Substitutions in a nanobody against the tick LAMTOR5 homolog

The target is the Ragulator complex protein LAMTOR5 homolog from Ixodes scapularis: MEAPLVKCLDEILDSGAVGVICADKDGLALHSAGQVQLRAAGVITALASLAKQIDPSCDTTPTIHLESDSLDVYIQQKEQVSLAVYSTPKK

The starting binder is a 117-residue nanobody (VHH): EVQLVESGGGLVQPGRSLTLSCAASGSIFGINRDGWYRQAPGKQRELVAAIFLYKEQYADSVKGRFTISRDNAKNSIYLQMNSLRPEDTALYYCARTDFFERAAEYWGQGTQVTVSS

The predicted pose of the binder on its target:
Amino acid sequence: MEAPLVKCLDEILDSGAVGVICADKDGLALHSAGQVQLRAAGVITALASLAKQIDPSCDTTPTIHLESDSLDVYIQQKEQVSLAVYSTPKK
Amino acid sequence: EVQLVESGGGLVQPGRSLTLSCAASGSIFGINRDGWYRQAPGKQRELVAAIFLYKEQYADSVKGRFTISRDNAKNSIYLQMNSLRPEDTALYYCARTDFFERAAEYWGQGTQVTVSS
């Protein structure tokens, strides 16, 4: 039953995110919502995979936080799934 | 996978301040919603404060008196409680929702806050 994943994405948007993408290990979008470009799924997955190589001795995945003047992006990979959350800067 | 350990509770006089701490173990900061809840004897557990992507949420009864914060480097969540009142007396719990685990909720064992003369 995949409904909990879909509900989680809705909850992320309700908490103030402007967009969310969930992608598999090959960069294929599993689900997306809000203001996101589907083609970003591959880039998000690649970034998460490279970030994991920074500390390969750690079982936990790092979280990537990209800050810009107009957009914040949070990327995390867990169990071959990548999640990206897009948010406006908090100012 | 995630363990949460609260500390900082105690007995204090009305009008005083306390800071509660919640240390998460086993993981580095992720995409989570973290919160503080409390339960007084004979009452339902209620949300006190929550934080997600720097957005803070507070119960009406604590707005202006309590502040939630998060230290990502220490994987820790804090609750600064100012101007404490006897009605703030409760067992305070730290909770984390992990969106990768179907919104699984992790809870600490709680820390007691007692406000009385």

The target site comprises helix residues C8, E11, I12 and S15; strand residues V18, Y74, I75, Q76, K78, V81, L83, V85 and S87; and loop residues G16, A17, T63, E79, T88, P89 and K90. Numbering is sequential along each chain and follows no antibody convention.

All structures and binding changes here are computed predictions, not measurements. The starting nanobody cannot be placed reliably on the target, so its residues have no assignable contacts.

1. True or false: K55Y, in the binder's CDR2, would boost predicted affinity for the target. Result: False; predicted affinity goes down. Exchanging a flexible, positive side chain for an aromatic one leaves the placement uncertain, so no contact explains the drop.

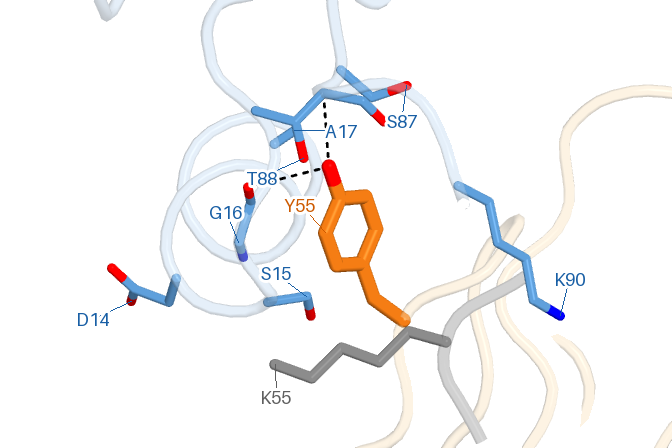
K55Y with target D14, S15, G16, A17, S87, T88 and K90, showing the old side chain in gray, the new one in orange and target residues in blue. In every panel, a dashed line is a polar contact in that particular model; only those that persist from model to model count as bonds in the text.

2. Were the binder to carry K55Q instead, how would it fare relative to the starting design? Result: Likely worse. Neutral, polar glutamine also yields no dependable pose, and the substitution is discarded.

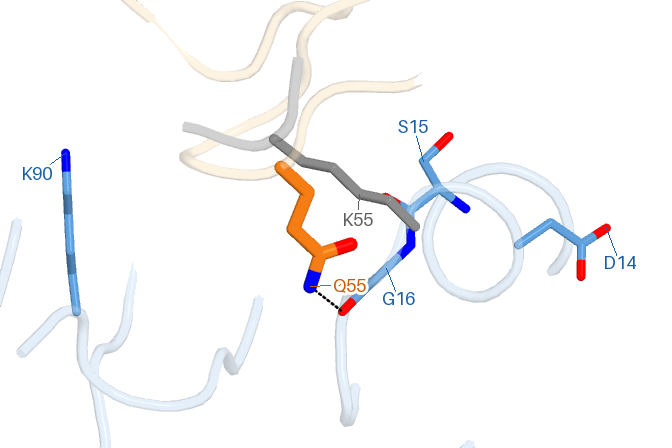
K55Q with target D14, S15, G16 and K90.

3. What happens to binding with I31H/K55Y/F100E/A103M, which alters all three CDRs? Result: Predicted binding gets weaker. Two hydrophobic side chains become polar or charged, but with the placement still unresolved, no single substitution can be blamed.

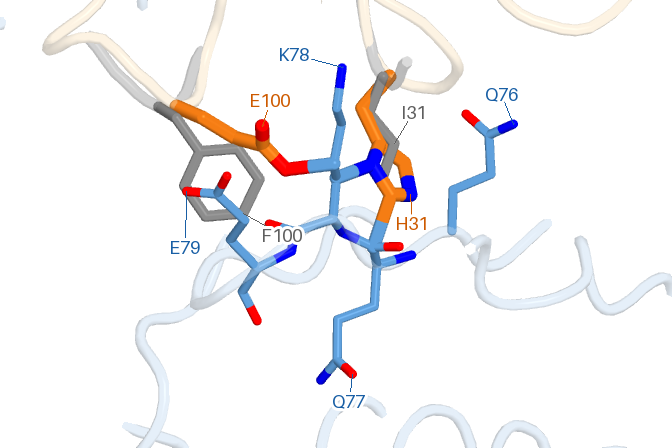
F100E and I31H with target Q76, Q77, K78 and E79, the old binder superimposed on the new pose.

4. Would Y54Q/A103H, removing a ring from CDR2 and adding one to CDR3, help or hurt the interaction? Result: Hurt, according to the prediction. Again there are no trustworthy contacts to interpret. The starting sequence remains the best design so far.

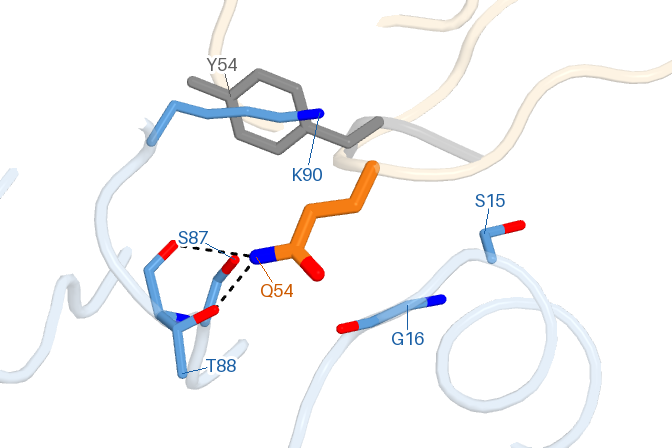
Y54Q with target S15, G16, S87, T88 and K90, the old binder superimposed on the new pose.

5. Is the Y54H/K55Y/E101D/A103G variant, altered in CDR2 and CDR3, predicted to bind more tightly than the starting design? Result: Yes, modelled binding is tighter, and a defined pose emerges. Binder H54 rests against target K90. Binder Y55 lies against target S15, G16 and S87, hydrogen bonding to the backbones of G16 and T88 and to the T88 side chain. In CDR3, D101 has no stable partner and G103 only grazes target C8.

The tyrosine ring and hydroxyl plausibly suit this patch of small residues and accessible backbone. Yet K55Y alone scores worse, so any benefit appears to depend on the accompanying substitutions. All four are carried forward.

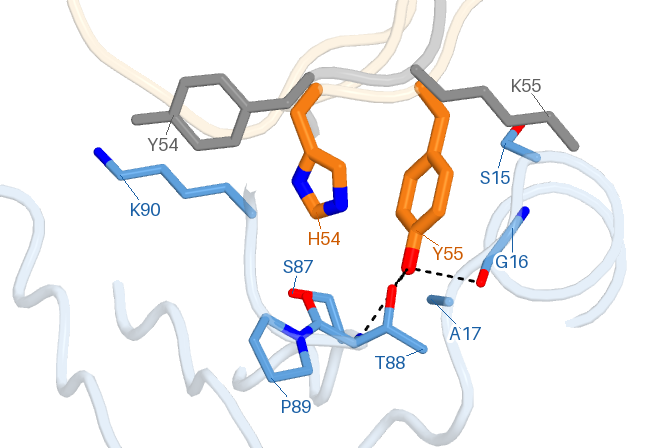
K55Y and Y54H with target S15, G16, A17, S87, T88, P89 and K90.

6. Binder Y55 hydrogen bonds to target G16 and T88, while R102 in CDR3 leans on target M1. True or false: Y55Q/R102M would boost predicted affinity. Result: False; predicted affinity falls. Q55 keeps the contact and backbone hydrogen bond with target G16 but gives up S15, S87 and T88. M102 meets target P4 and L5. Elsewhere, binder F29 and H54 gain hydrogen bonds to target T63 and Y74 respectively, while binder F52 loses target V85. Losing the tyrosine's broad contact may outweigh the gains, though R102M could share the blame.

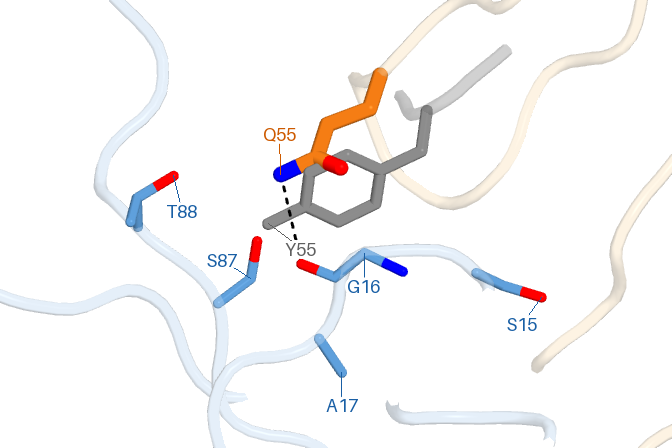
Y55Q with target S15, G16, A17, S87 and T88.

7. Binder H54 and Y55 contact the target loops around K90 and G16, binder G103 brushes target C8, and binder A104 has no steady partner. How would H54Y/Y55Q/G103A/A104P fare against the best design so far? Result: Likely far worse. The defined pose disappears. This variant alters three of the positions changed in variant 5 and adds a proline that could restrict the CDR3 backbone, but these effects cannot be separated.

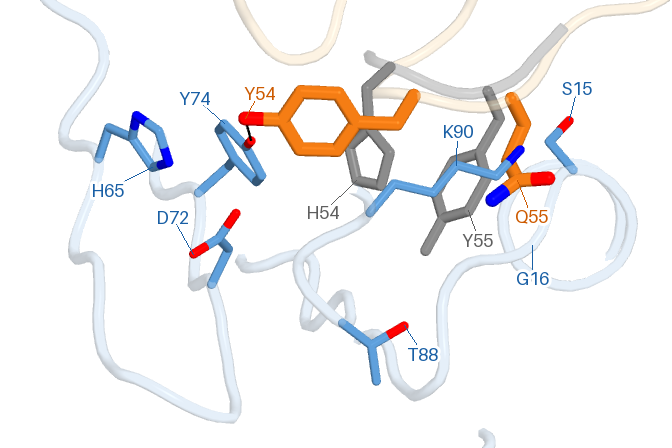
Y55Q and H54Y with target S15, G16, H65, D72, Y74, T88 and K90.

8. Binder F52 sits against target I12, S15 and V85, and binder F100 covers target Q76, Q77, K78, V81 and L83. Binder Y55 and R102 have the contacts given above. What happens to binding with F52Y/Y55Q/F100I/R102I? Result: Computed binding weakens, and the placement becomes unreliable. An added hydroxyl at 52 may sit poorly on a largely hydrophobic patch, and the Y55 ring is gone again, but neither cause is isolated.

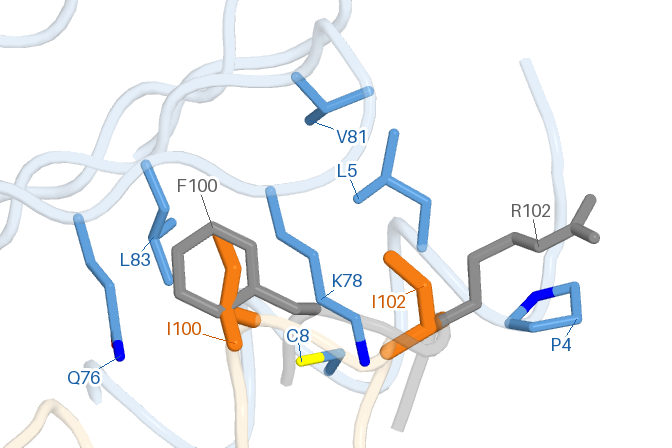
F100I and R102I with target P4, L5, C8, Q76, K78, V81 and L83.

9. Binder F29, in CDR1, only skims target T63 and Q76. Would F29Y help or hurt? Result: Neither, really, in the prediction. Y29 settles against target T63 and makes a hydrogen bond from its backbone to Q76. Binder I31 trades target V85 for T63, binder Q57 bonds to the target D14 backbone, and binder R102 reaches target P4, while binder F99 loses target E11. Gains and losses seem to cancel, and F29Y is not kept.

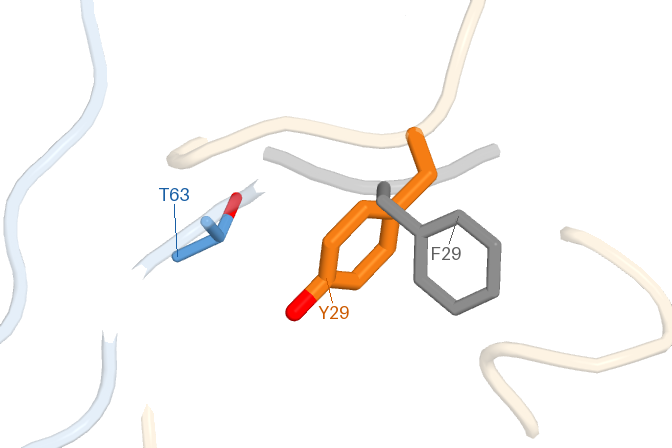
F29Y with target T63.

10. Binder Y55 spans the target's G16 and T88 loops, and T97 in CDR3 lightly touches target E11. Is Y55L/T97L expected to bind more tightly than the best design so far? Result: No, predicted binding is essentially unchanged. L55 contacts only target G16, without the tyrosine's hydrogen bonds, and L97 presses against target E11. Binder H54 gains packing and a hydrogen bond with target Y74, and binder Q57 bonds to the target D14 backbone. These additions may offset the loss, so tyrosine at 55 is replaceable in this combination. Neither substitution is kept.

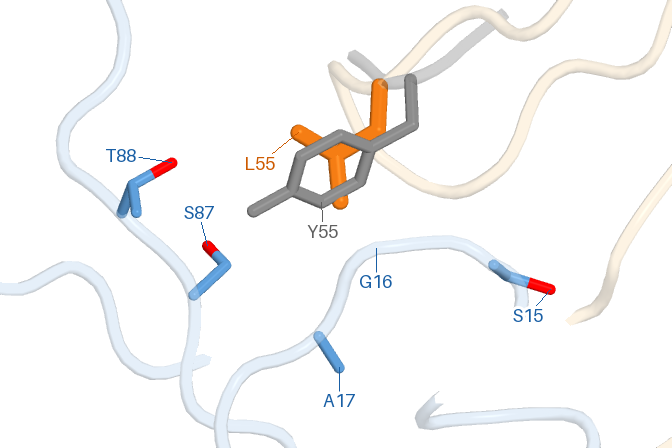
Y55L with target S15, G16, A17, S87 and T88.

11. Binder F52 contacts target I12, S15 and V85. Binder H54 and R102 meet target K90 and M1 respectively, and binder T97 grazes target E11. True or false: F52W/H54E/T97H/R102L would raise predicted affinity. Result: False; predicted affinity drops sharply, and no reliable pose remains. Tryptophan may be too bulky between helix and strand, although any of the four substitutions could contribute. A possible attraction between E54 and target K90 does not rescue the variant.

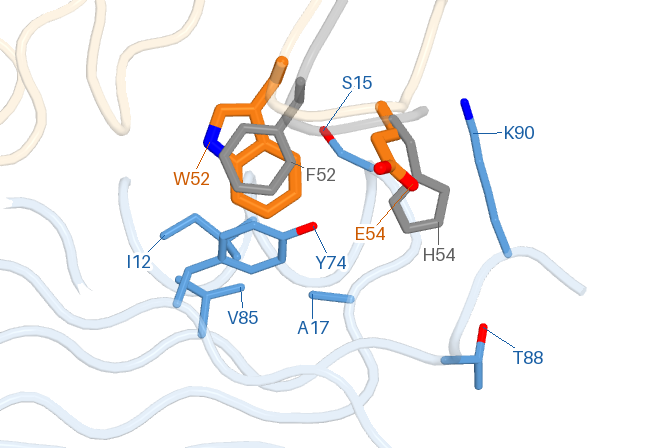
F52W and H54E with target I12, S15, A17, Y74, V85, T88 and K90.

12. Variant 5 is still the best design so far, and its F100 lies across target Q76, Q77, K78, V81 and L83. Were the binder to carry F100G, how would it fare? Result: Likely better. G100 makes only glancing contact with target Q76, K78 and L83, but neighbouring binder D101 now nestles against K78 and forms a salt bridge with it. Binder H54 also gains hydrogen bonding to target T88. Removing the ring probably gives CDR3 the room or flexibility to pair the charges. F100G is carried forward.

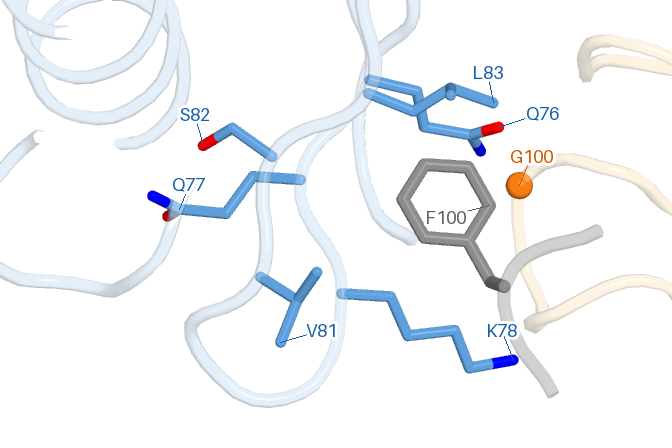
F100G with target Q76, Q77, K78, V81, S82 and L83.

13. Neither I28 in CDR1 nor A104 in CDR3 touches the target consistently. What happens to binding with I28T/A104L? Result: Nothing really; predicted binding is roughly unchanged. The new side chains also lack stable contacts, which probably explains the tie. Binder I31 and H54 pick up packing with target Q76 and T88 respectively, while binder F99 loses target C8. The pair is not kept.

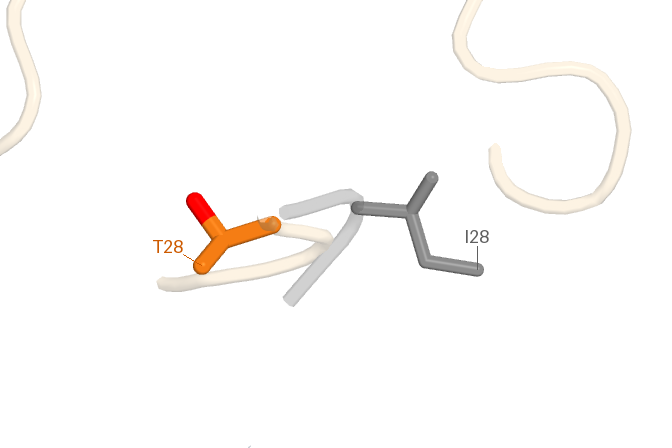
I28T, with the old binder superimposed on the new pose and no target residue near enough to draw.

14. In the best design so far, Q57 in CDR2 hydrogen bonds to the target D14 backbone, and binder R102 just brushes target E2 and C8. Is Q57H/R102F predicted to bind more tightly? Result: Yes, modelled binding is slightly tighter. H57 has no lasting contact, whereas F102 lies against target K78 and V81. Binder H54 gains packing with target T88 but loses its hydrogen bond to that residue's backbone. A phenyl ring suits valine and the hydrocarbon stem of lysine, and removing a positive charge near K78 may also help. The contacts point to R102F, though it is not tested alone. Both substitutions are kept.

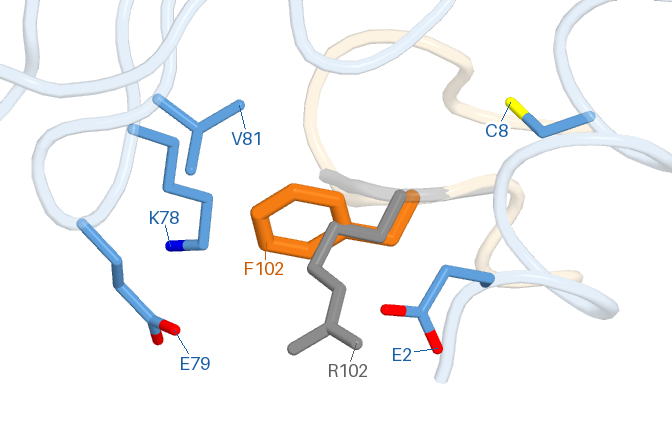
R102F with target E2, C8, K78, E79 and V81.

Variant 14 is the best overall, carrying Y54H/K55Y/Q57H/F100G/E101D/R102F/A103G. It is predicted to bind far better than the start, with moderate confidence in the modelled interface.

Its sequence is: EVQLVESGGGLVQPGRSLTLSCAASGSIFGINRDGWYRQAPGKQRELVAAIFLHYEHYADSVKGRFTISRDNAKNSIYLQMNSLRPEDTALYYCARTDFGDFGAEYWGQGTQVTVSS

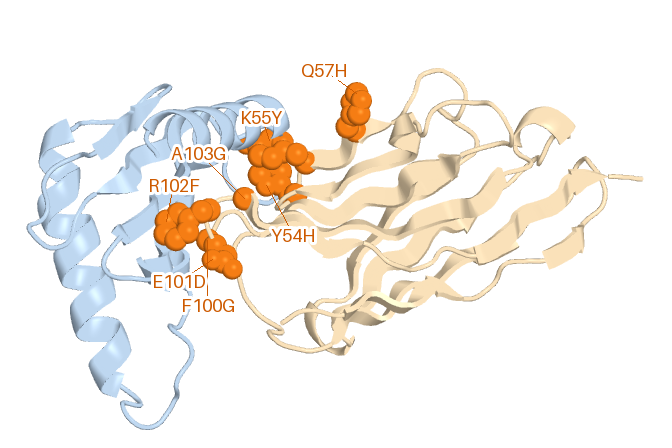
The whole final complex, with the target in pale blue, the binder in pale orange and side chains that differ from the start as orange spheres.

The predictions favor hydrophobic side chains over the target's helix and strands: binder I31 on target Y74 and V85, F52 on target I12, S15 and V85, L53 on target Y74, and F99 on target C8, E11 and I12. Binder R33 adds a salt bridge to target E11 and a hydrogen bond to S15. These residues come from the starting sequence and are never varied alone, so their support comes mainly from the modelled contacts.

At the target loops around G16, T88 and K90, the predictions favor rings that both pack and hydrogen bond, as binder H54 and Y55 do, although leucine at 55 ties when paired with T97L. Near target K78 and V81, they favor glycine at binder position 100, an acidic residue at 101 and, more tentatively, phenylalanine at 102, followed by glycine at 103.

They argue against glutamine at binder position 55, which fares worse in every variant carrying it, and against larger rings at 52 or proline at 104, though those appear only in combinations. Changing binder residues with little target contact, as in F29Y or I28T/A104L, can leave predicted binding level, while even a side chain with broad contact, such as F100, can be worth removing if that lets its neighbour reach a partner.